Changing a nanobody against a cupin domain protein

The binder covered a mostly acidic stretch of strands and loops on a (S)-ureidoglycine aminohydrolase cupin domain-containing protein, where glutamates lay among aromatic and small nonpolar side chains. All structures and outcomes here were computed, and none was confirmed by experiment.

Target sequence: MSGDGGGTDETGAAGATGAAGAVRLTPGEVTDAATRPLAHEPVPDDQVVAGAPTTAYGELDVSADGARELGVWEMTPGAMRDTESDEVFLVIAGRATVEFIDPALPAIELAPGSLVRLEAGMRTVWTVHETLRKLYVAP

Starting nanobody: QVQLVESGGGLVQAGGSLRLSCAASGSKYRIRMMGWYRQAPGKQRELVAAIASSGRIIYADSVKGRFTLSRDNAKNTVYLQMNSLKPEDTAVYYCNVKGHINYWGQGTQVTVSS

Co-folded model of the target and the binder:
């Protein structure tokens, strides 16, 4: 997942409850995944392919055993190369193209509603056309 | 920018032990999880063990009871103690650090001979 990045402290409301040291959604409360502010950081220079993209993330729910995380990830326009981790994601905003370098697979075009599975070790290039925000479940 | 320094791989006989270490430097990076994955030729890269910033540790079923992950927070370093090694544990072991992007080490070879 090229969307593994981002900060953990922007979601004070989400994760205020639950087990000690865990980030959990509060039963019965609405969490705004689509528009919550996220703390962006620049993509490292050696991963930038074009522009000056930034990425951010926010953890929303980490299962009690720590094995599964639900969160949001965001990337601003630009292009970066990445090596992915295991995840499934749903695009909730924006547009991007993902090229798969190794293993070689056809490029995909992302738009709201796109649902994609990534495997650890996939080498990719993300080109973001409009700021992309995705909801992810990892692994 | 984060740099990962892996060490501790090598050749060992079945039943033996190795200890891997991974130090993350370049600081400023908010770390969500650190840990180890492994990949044998022709196979998918798979989780071995990881530790969250809370201290919670996850192990793959295949290594539970044999491998122990620990962390030195002062050095931003994780260690993987690998005991009772089997030929099936032969793989390249990759350090992984997750934050706003996904960082991977270059990998260290572990070879377990019969």
């Amino acid at each position: 997942m090229s969307g593994d990045g981002g900060g953990t402290d922007e979601t004070g409301a989400a994760g205020a409850t639950g087990a000690a040291g865990a980030v959990r959604l509060t039963p019965g409360e609405v969490t705004d995944a689509a528009t919550r502010p996220l703390a962006h950081e620049p993509v490292p220079d050696d991963q930038v392919v074009a522009g000056a993209p930034t990425t951010a993330y926010g953890e929303l729910d980490v299962s009690a055993d720590g094995a599964r995380e639900l969160g949001v990830w965001e990337m601003t326009p630009g292009a970066m190369r990445d090596t992915e981790s295991d995840e499934v994601f749903l695009v909730i905003a924006g547009r991007a193209t993902v090229e798969f370098i190794d293993p070689a697979l056809p490029a995909i075009e992302l738009a709201p509603g796109s649902l994609v599975r990534l495997e650890a070790g996939m080498r990719t290039v993300w080109t973001v056309h409009e700021t992309l925000r995705k909801l992810y479940v990892a692994p | 920018q984060v740099q990962l320094v892996e060490s501790g791989g090598g050749l060992v006989q079945a039943g033996g032990s190795l200890r891997l270490s991974c130090a993350a430097s370049g600081s400023k990076y908010r770390i969500r999880m650190m840990g180890w994955y492994r990949q044998a030729p022709g196979k998918q890269r798979e989780l071995v063990a990881a530790i969250a910033s809370s201290g919670r540790i996850i192990y793959a079923d295949s290594v539970k009871g044999r491998f122990t992950l620990s962390r030195d927070n002062a050095k931003n370093t994780v260690y993987l103690q690998m005991n009772s090694l089997k030929p099936e544990d032969t793989a390249v072991y990759y350090c992984n650090v997750k934050g706003h992007i996904n960082y991977w080490g270059q990998g260290t070879q572990v070879t377990v001979s019969s």

Residues are numbered sequentially along each chain, without an antibody numbering scheme. At the start, the binder's Arg32 in CDR1 formed a salt bridge with target Glu69, and CDR2 lay along the target loop from Ala64 to Ala67. CDR3 reached target Glu41, Pro44, Thr55, Tyr57 and Trp73, while the framework met Thr83, Ser85 and the loop from Glu119 to Gly121. Each variant was made from the best design so far and compared with it.

When I101T was applied to the binder, predicted binding went down sharply. Ile101 in CDR3 had rested against target Pro44 and Thr55. In a shifted pose, threonine hydrogen-bonded to target Gln47 and leaned on Met80, and the binder's Arg32 gained a hydrogen bond to target Tyr136. The new bonds apparently could not replace the larger nonpolar side chain, and isoleucine stayed.

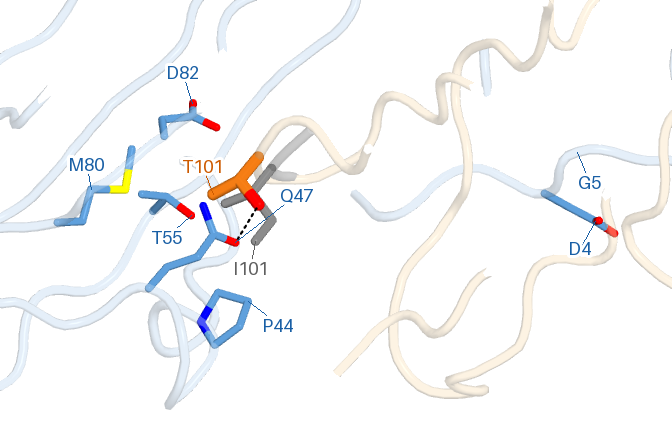
I101T near target Pro44, Gln47, Thr55 and Met80, with the old side chain gray, the new one orange and target residues blue. Only one of the repeated predictions is pictured each time, with dashes for its possible hydrogen bonds; the text goes by what most predictions agree on, which may be fewer bonds.

Owing to K98Q, the modelled complex strengthened. Both lysine and glutamine at this CDR3 position only grazed target Ser85. The pose shifted, and the binder's His100 came off target Tyr57 while Ile101 came off Thr55. These contacts did not explain the gain, though the neutral side chain may have let the loop settle differently. The variant became the best design so far.

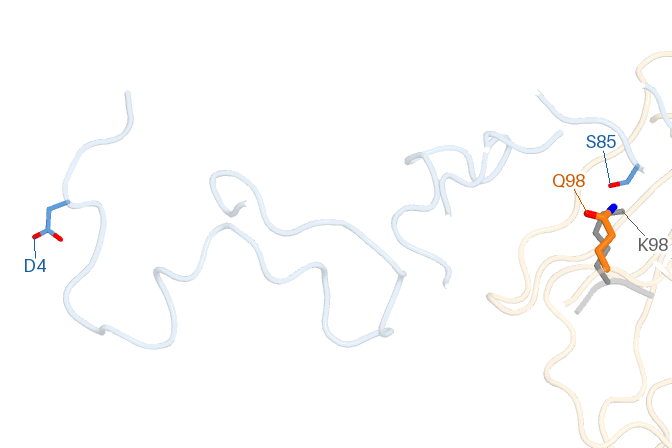
K98Q with target Asp4 and Ser85.

The binder with I101K was expected to bind less avidly than the best design so far. Ile101 now sat against target Val43, Pro44 and Met80. Lysine instead formed a salt bridge with target Glu41, in a different pose. Together with the threonine result, this suggested that the position needed a nonpolar side chain for that greasy patch, even with an acid in reach. The change was dropped.

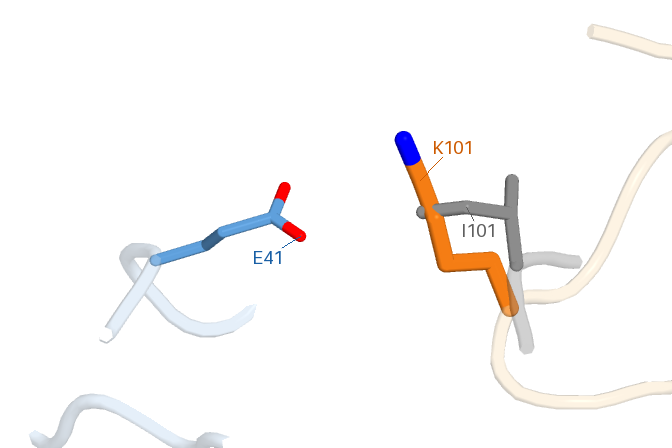
I101K with target Glu41, the old binder laid onto the new pose.

The I31M variant was predicted to leave the binder about as able to bind the target. Isoleucine and methionine at this CDR1 position both just brushed target Tyr57, so one peripheral nonpolar side chain seemed to serve as well as the other. The pose moved, and the binder's Arg30 lost its packing and hydrogen bond with Tyr57 at no evident net cost. Ile31 was retained.

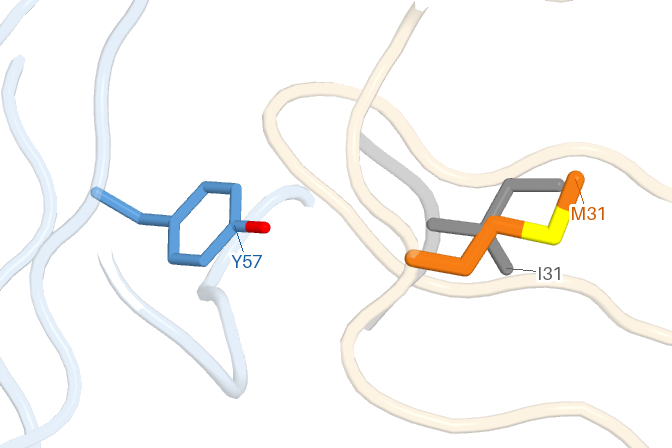
I31M beside target Tyr57.

Scored G99N, and the computed verdict was a large loss. Gly99 in CDR3 had little contact with target Tyr57, and asparagine had no more. Around it, the binder's Tyr29 gained a hydrogen bond to target Glu41, and His100 gained one to the Pro42 backbone along with packing on Tyr57. However, His100 lost a hydrogen bond to target Thr55, and Arg30 let go of Tyr57. Glycine allows backbone shapes that other residues resist, and the loop may have depended on one. Gly99 stayed.

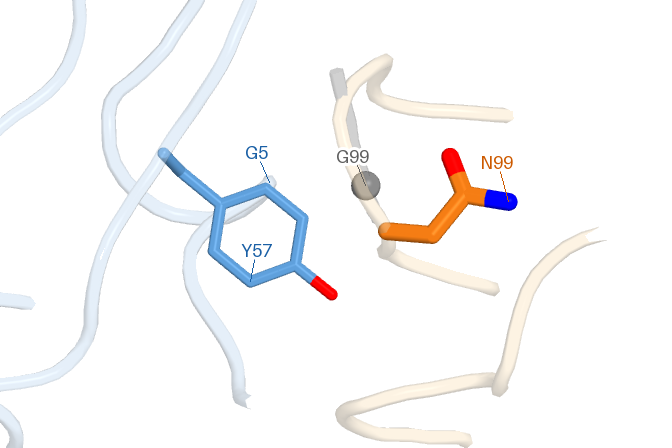
G99N with target Gly5 and Tyr57.

In the S54T variant, the predicted interaction with the target was strengthened. Ser54 in CDR2 had made no consistent contact, whereas threonine nestled against target Gly21, Ala22 and Val62. Its extra methyl group plausibly suited these small nonpolar residues. As the pose adjusted, the binder's Arg32 gained a hydrogen bond to target Tyr136 and Ala52 came to rest on target Gly66. This became the best design so far, carrying K98Q+S54T.

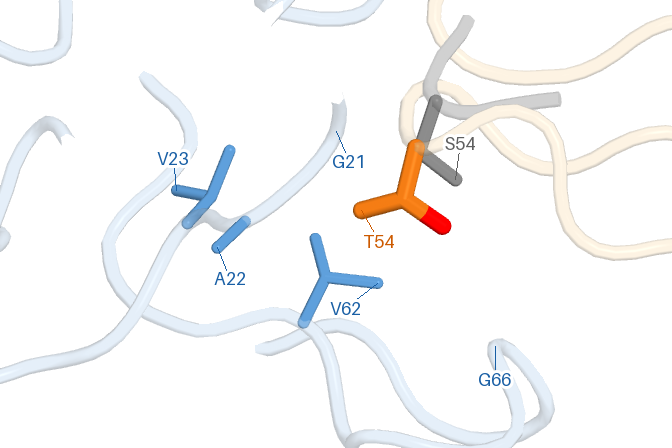
S54T among target Gly21, Ala22, Val23, Val62 and Gly66.

With G99R applied, computed binding fell steeply. Where glycine had skimmed target Tyr57, arginine made only glancing contact with target Asp4, Asp9, Glu10 and Glu59, and the binder adopted another pose. A positive charge might have seemed suited to these acids, but it formed no salt bridge. As with asparagine, adding a side chain probably disturbed the loop, and the change was set aside.

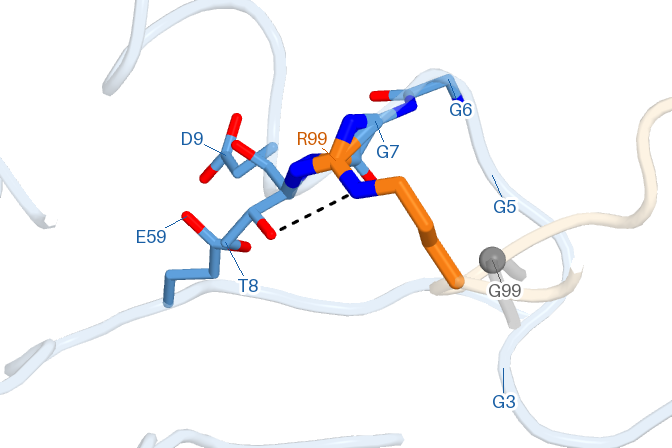
G99R near target Gly5, Thr8, Asp9 and Glu59.

Owing to R30Y, the modelled complex weakened greatly. Arg30 in CDR1 had formed a salt bridge with target Glu10, lain against Tyr57 and hydrogen-bonded to its backbone. Tyrosine kept only a faint touch on Tyr57. The binder's Arg32 also lost its bond to target Tyr136, while Arg56 gained contact with Gly66. A neutral ring presumably could not match arginine's combination of reach and charge, so Arg30 remained.

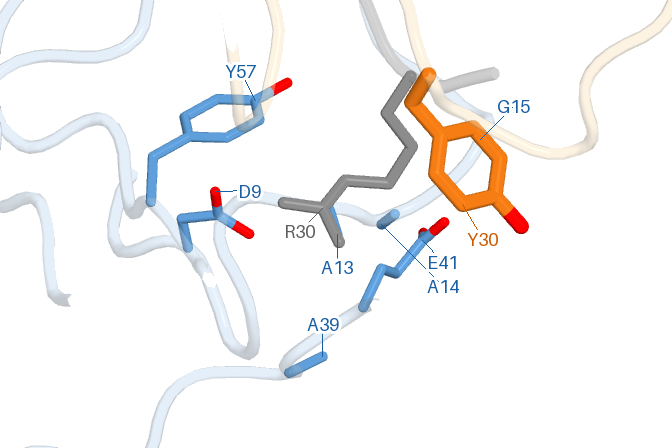
R30Y with target Asp9, Ala39, Glu41 and Tyr57.

The binder with S53G was expected to hold the target less avidly. The hydroxyl of Ser53 in CDR2 had hydrogen-bonded to target Glu59, while glycine merely drifted near target Thr17, Gly18 and Ala19. In the shifted pose, the binder's Arg32 lost its hold on target Tyr136, and Arg56 took the place of Ala52 against Gly66. The serine's bond may have helped position the neighbouring residues, and it was kept.

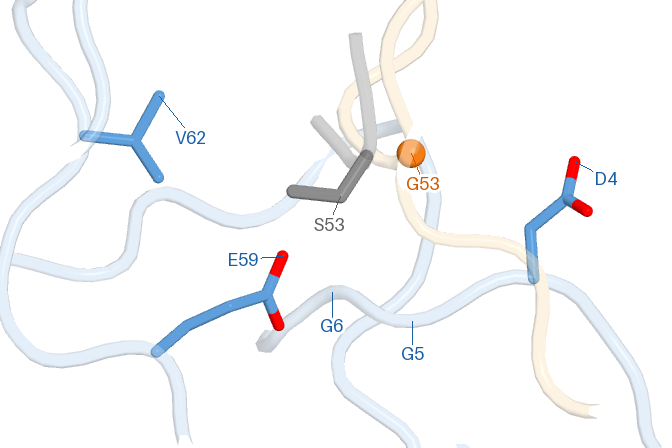
S53G with target Gly5, Gly6, Glu59 and Val62.

The N102Q variant was predicted to leave the binder far less able to bind. Asn102 in CDR3 had lain loosely along the target from Asp82 to Ser85. Glutamine, the same amide on a longer arm, was just as loosely placed by target Gln47, Asp82 and Thr83, but in a different pose. Such light contacts did not account for so large a loss, which may have reflected the shape of the loop. The change was discarded.

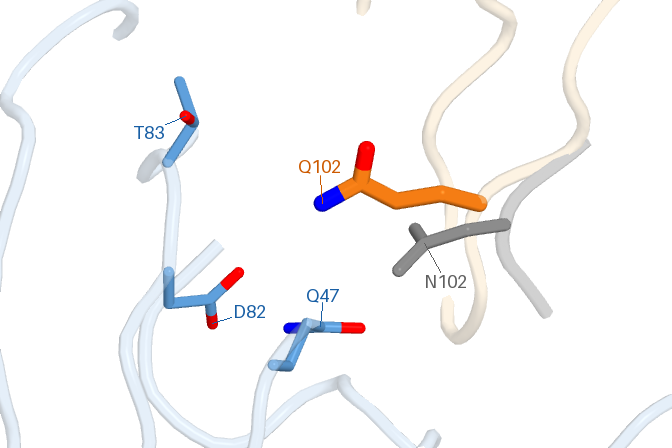
N102Q with target Gln47, Asp82 and Thr83, the old binder laid onto the new pose.

Scored A52T, and the computed verdict was neutral. Alanine in CDR2 had rested on target Gly66, and threonine did the same after a shift in pose. There seemed to be room for the larger side chain, but it found no new partner. Ala52 was kept.

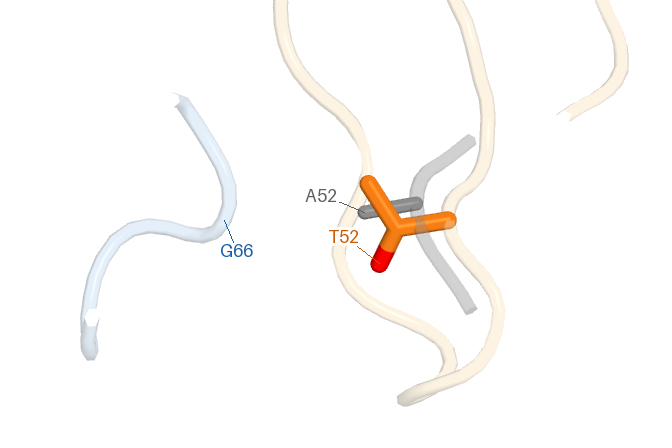
A52T against target Gly66.

In the S53A variant, the predicted interaction was weakened. Removing the hydroxyl ended the hydrogen bond to target Glu59, and alanine found no stable contact. The pose shifted, separating the binder's Thr54 from target Val62 and breaking the bond from Arg32 to target Tyr136. Since alanine lacks glycine's extra flexibility, the missing hydroxyl was the likelier cause of both losses. Serine stayed.

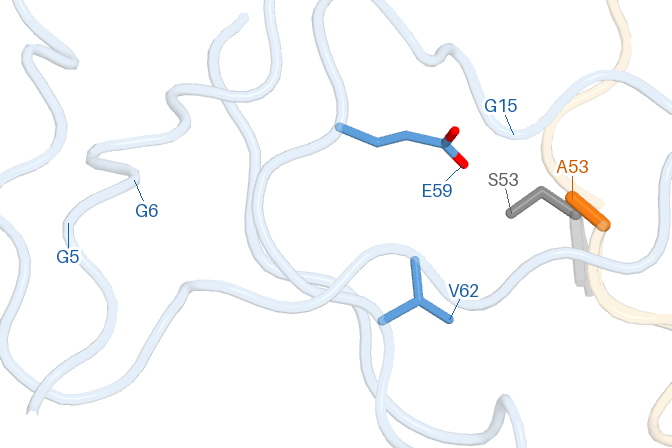
S53A with target Gly15, Glu59 and Val62.

When R32L was applied, predicted binding dropped sharply. Arg32 had lain against target Tyr57, Glu59, Glu69 and Tyr136, with a salt bridge to Glu69 and a hydrogen bond to Tyr136. Leucine touched target Gly6, Tyr57 and Glu59 but could make neither polar link. As the pose moved, the binder's Arg30 left Tyr57 and Ser53 lost its bond to Glu59. New contacts from Tyr29, Arg56 and Asn102 to target Glu41, Gly66 and Ser85, respectively, did not compensate. This acidic spot appeared to need the charge, and Arg32 was retained.

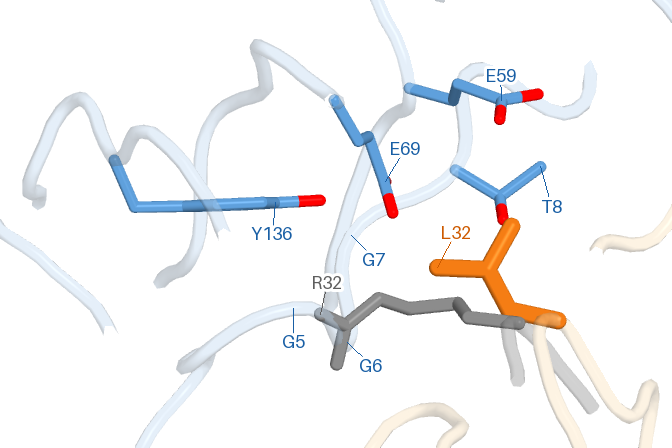
R32L with target Gly6, Glu59, Glu69 and Tyr136.

Owing to H100L, the modelled complex weakened greatly. His100 in CDR3 had packed against target Glu41, Thr55 and Ala56. Its backbone had hydrogen-bonded to Thr55 and Trp73, and its side chain to Thr55. With leucine the binder could not be placed reliably, so no new contacts could be read. The polar ring may have anchored the loop in a way leucine could not, and histidine stayed.

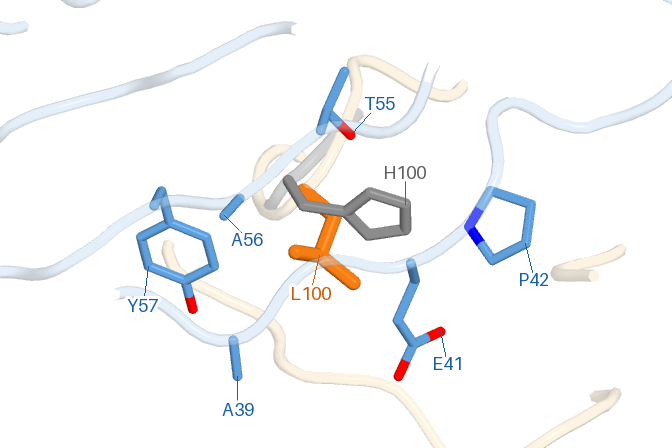
H100L with target Glu41, Thr55, Ala56 and Tyr57.

The binder with R56I was expected to bind about as avidly as the best design so far. Arg56 in CDR2 had leaned on target Asp65 without forming a salt bridge. Isoleucine covered Asp65 and Gly66, while the binder's Ala52 slipped off Gly66 in the shifted pose. Charge seemed to matter little here, despite the adjacent acid. The change was not carried forward.

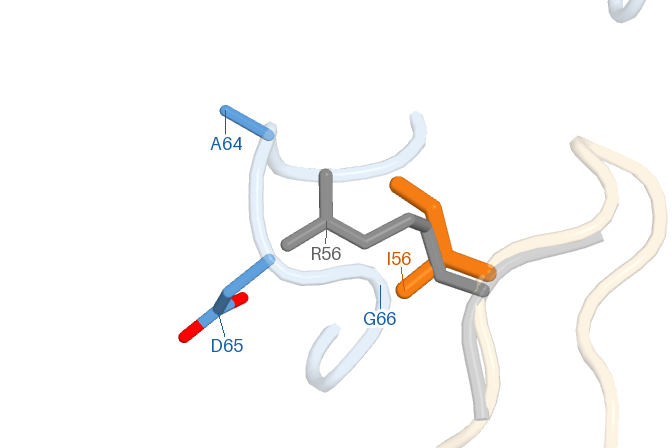
R56I along target Ala64, Asp65 and Gly66.

The R32I variant was predicted to leave the binder much less able to bind. Isoleucine kept arginine's contact with target Tyr57 and Glu59 but reached neither Glu69 nor Tyr136. The pose shifted, pulling the binder's Arg30 from target Tyr57 and Tyr103 from Pro44. As with leucine, nonpolar packing seemed no substitute for a long, charged hydrogen-bond donor, so arginine remained.

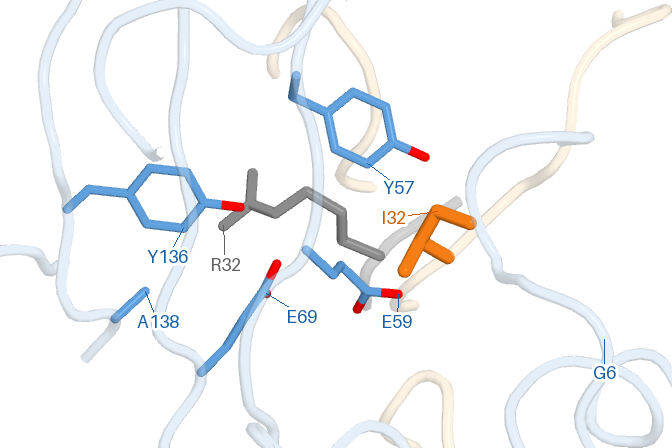
R32I with target Tyr57, Glu59, Glu69 and Tyr136.

Scored G99T, and the computed verdict was a large loss. Glycine's slight contact with target Tyr57 disappeared, threonine found no lasting partner, and the binder sat differently. Amide, charged and branched side chains had all fared badly here, which pointed to a need for glycine's small size or backbone freedom. Gly99 was kept.

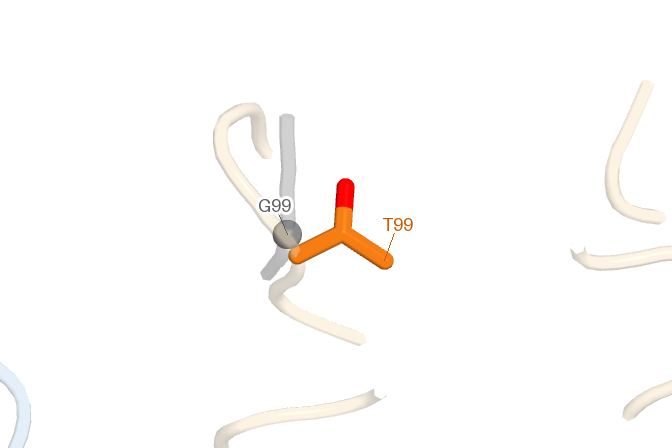
G99T with the old binder laid onto the new pose and no target residue close enough to draw.

In the S53R variant, the predicted interaction was weakened. Arginine replaced serine's hydrogen bond to target Glu59 with a salt bridge, but the pose shifted. The binder's Arg32 lost its bond to target Tyr136, Thr54 left Val62, and Ala52 left Gly66, which Arg56 now touched. Every replacement of Ser53 had cost the Tyr136 bond, suggesting that a short link to Glu59 held the binder at the proper spacing. Serine was retained.

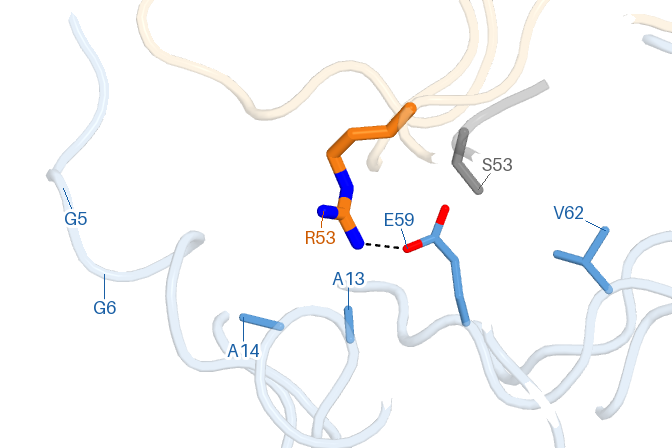
S53R with target Ala13, Ala14, Glu59 and Val62.

The best design overall was K98Q+S54T. It was predicted to bind far better than the starting nanobody, and its interface was modelled with confidence.

Final sequence: QVQLVESGGGLVQAGGSLRLSCAASGSKYRIRMMGWYRQAPGKQRELVAAIASTGRIIYADSVKGRFTLSRDNAKNTVYLQMNSLKPEDTAVYYCNVQGHINYWGQGTQVTVSS

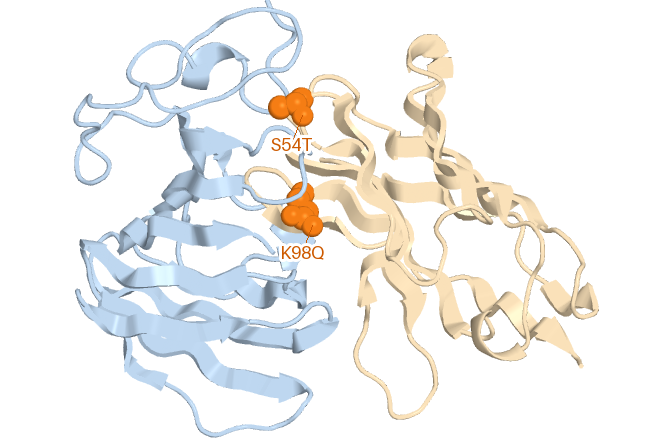
The whole final complex, with the target pale blue, the binder pale orange and the side chains changed by K98Q+S54T as orange spheres.

For this target, the predictions favored arginine at binder position 30 to reach target Glu10 and Tyr57, and at position 32 to engage Glu69 and Tyr136. In CDR2 they favored a short hydroxyl at 53 for target Glu59, and threonine at 54 against Gly21, Ala22 and Val62. In CDR3 they favored neutral glutamine over lysine at 98, glycine at 99, histidine at 100 for target Thr55, nonpolar isoleucine at 101 for Val43, Pro44 and Met80, and asparagine at 102. The binder's Tyr37, Gln44, Arg45, Ile58, Tyr103 and Trp104 also met the target but were never varied, while positions 31, 52 and 56 each tolerated the replacement tried.

The predictions argued against removing the charge from CDR1 positions 30 and 32, adding a side chain at 99, lengthening the one at 102, or making 101 polar. They also argued against adding positive charge simply because the surface was acidic: new salt bridges from positions 53 and 101 came with altered poses and weaker predicted binding.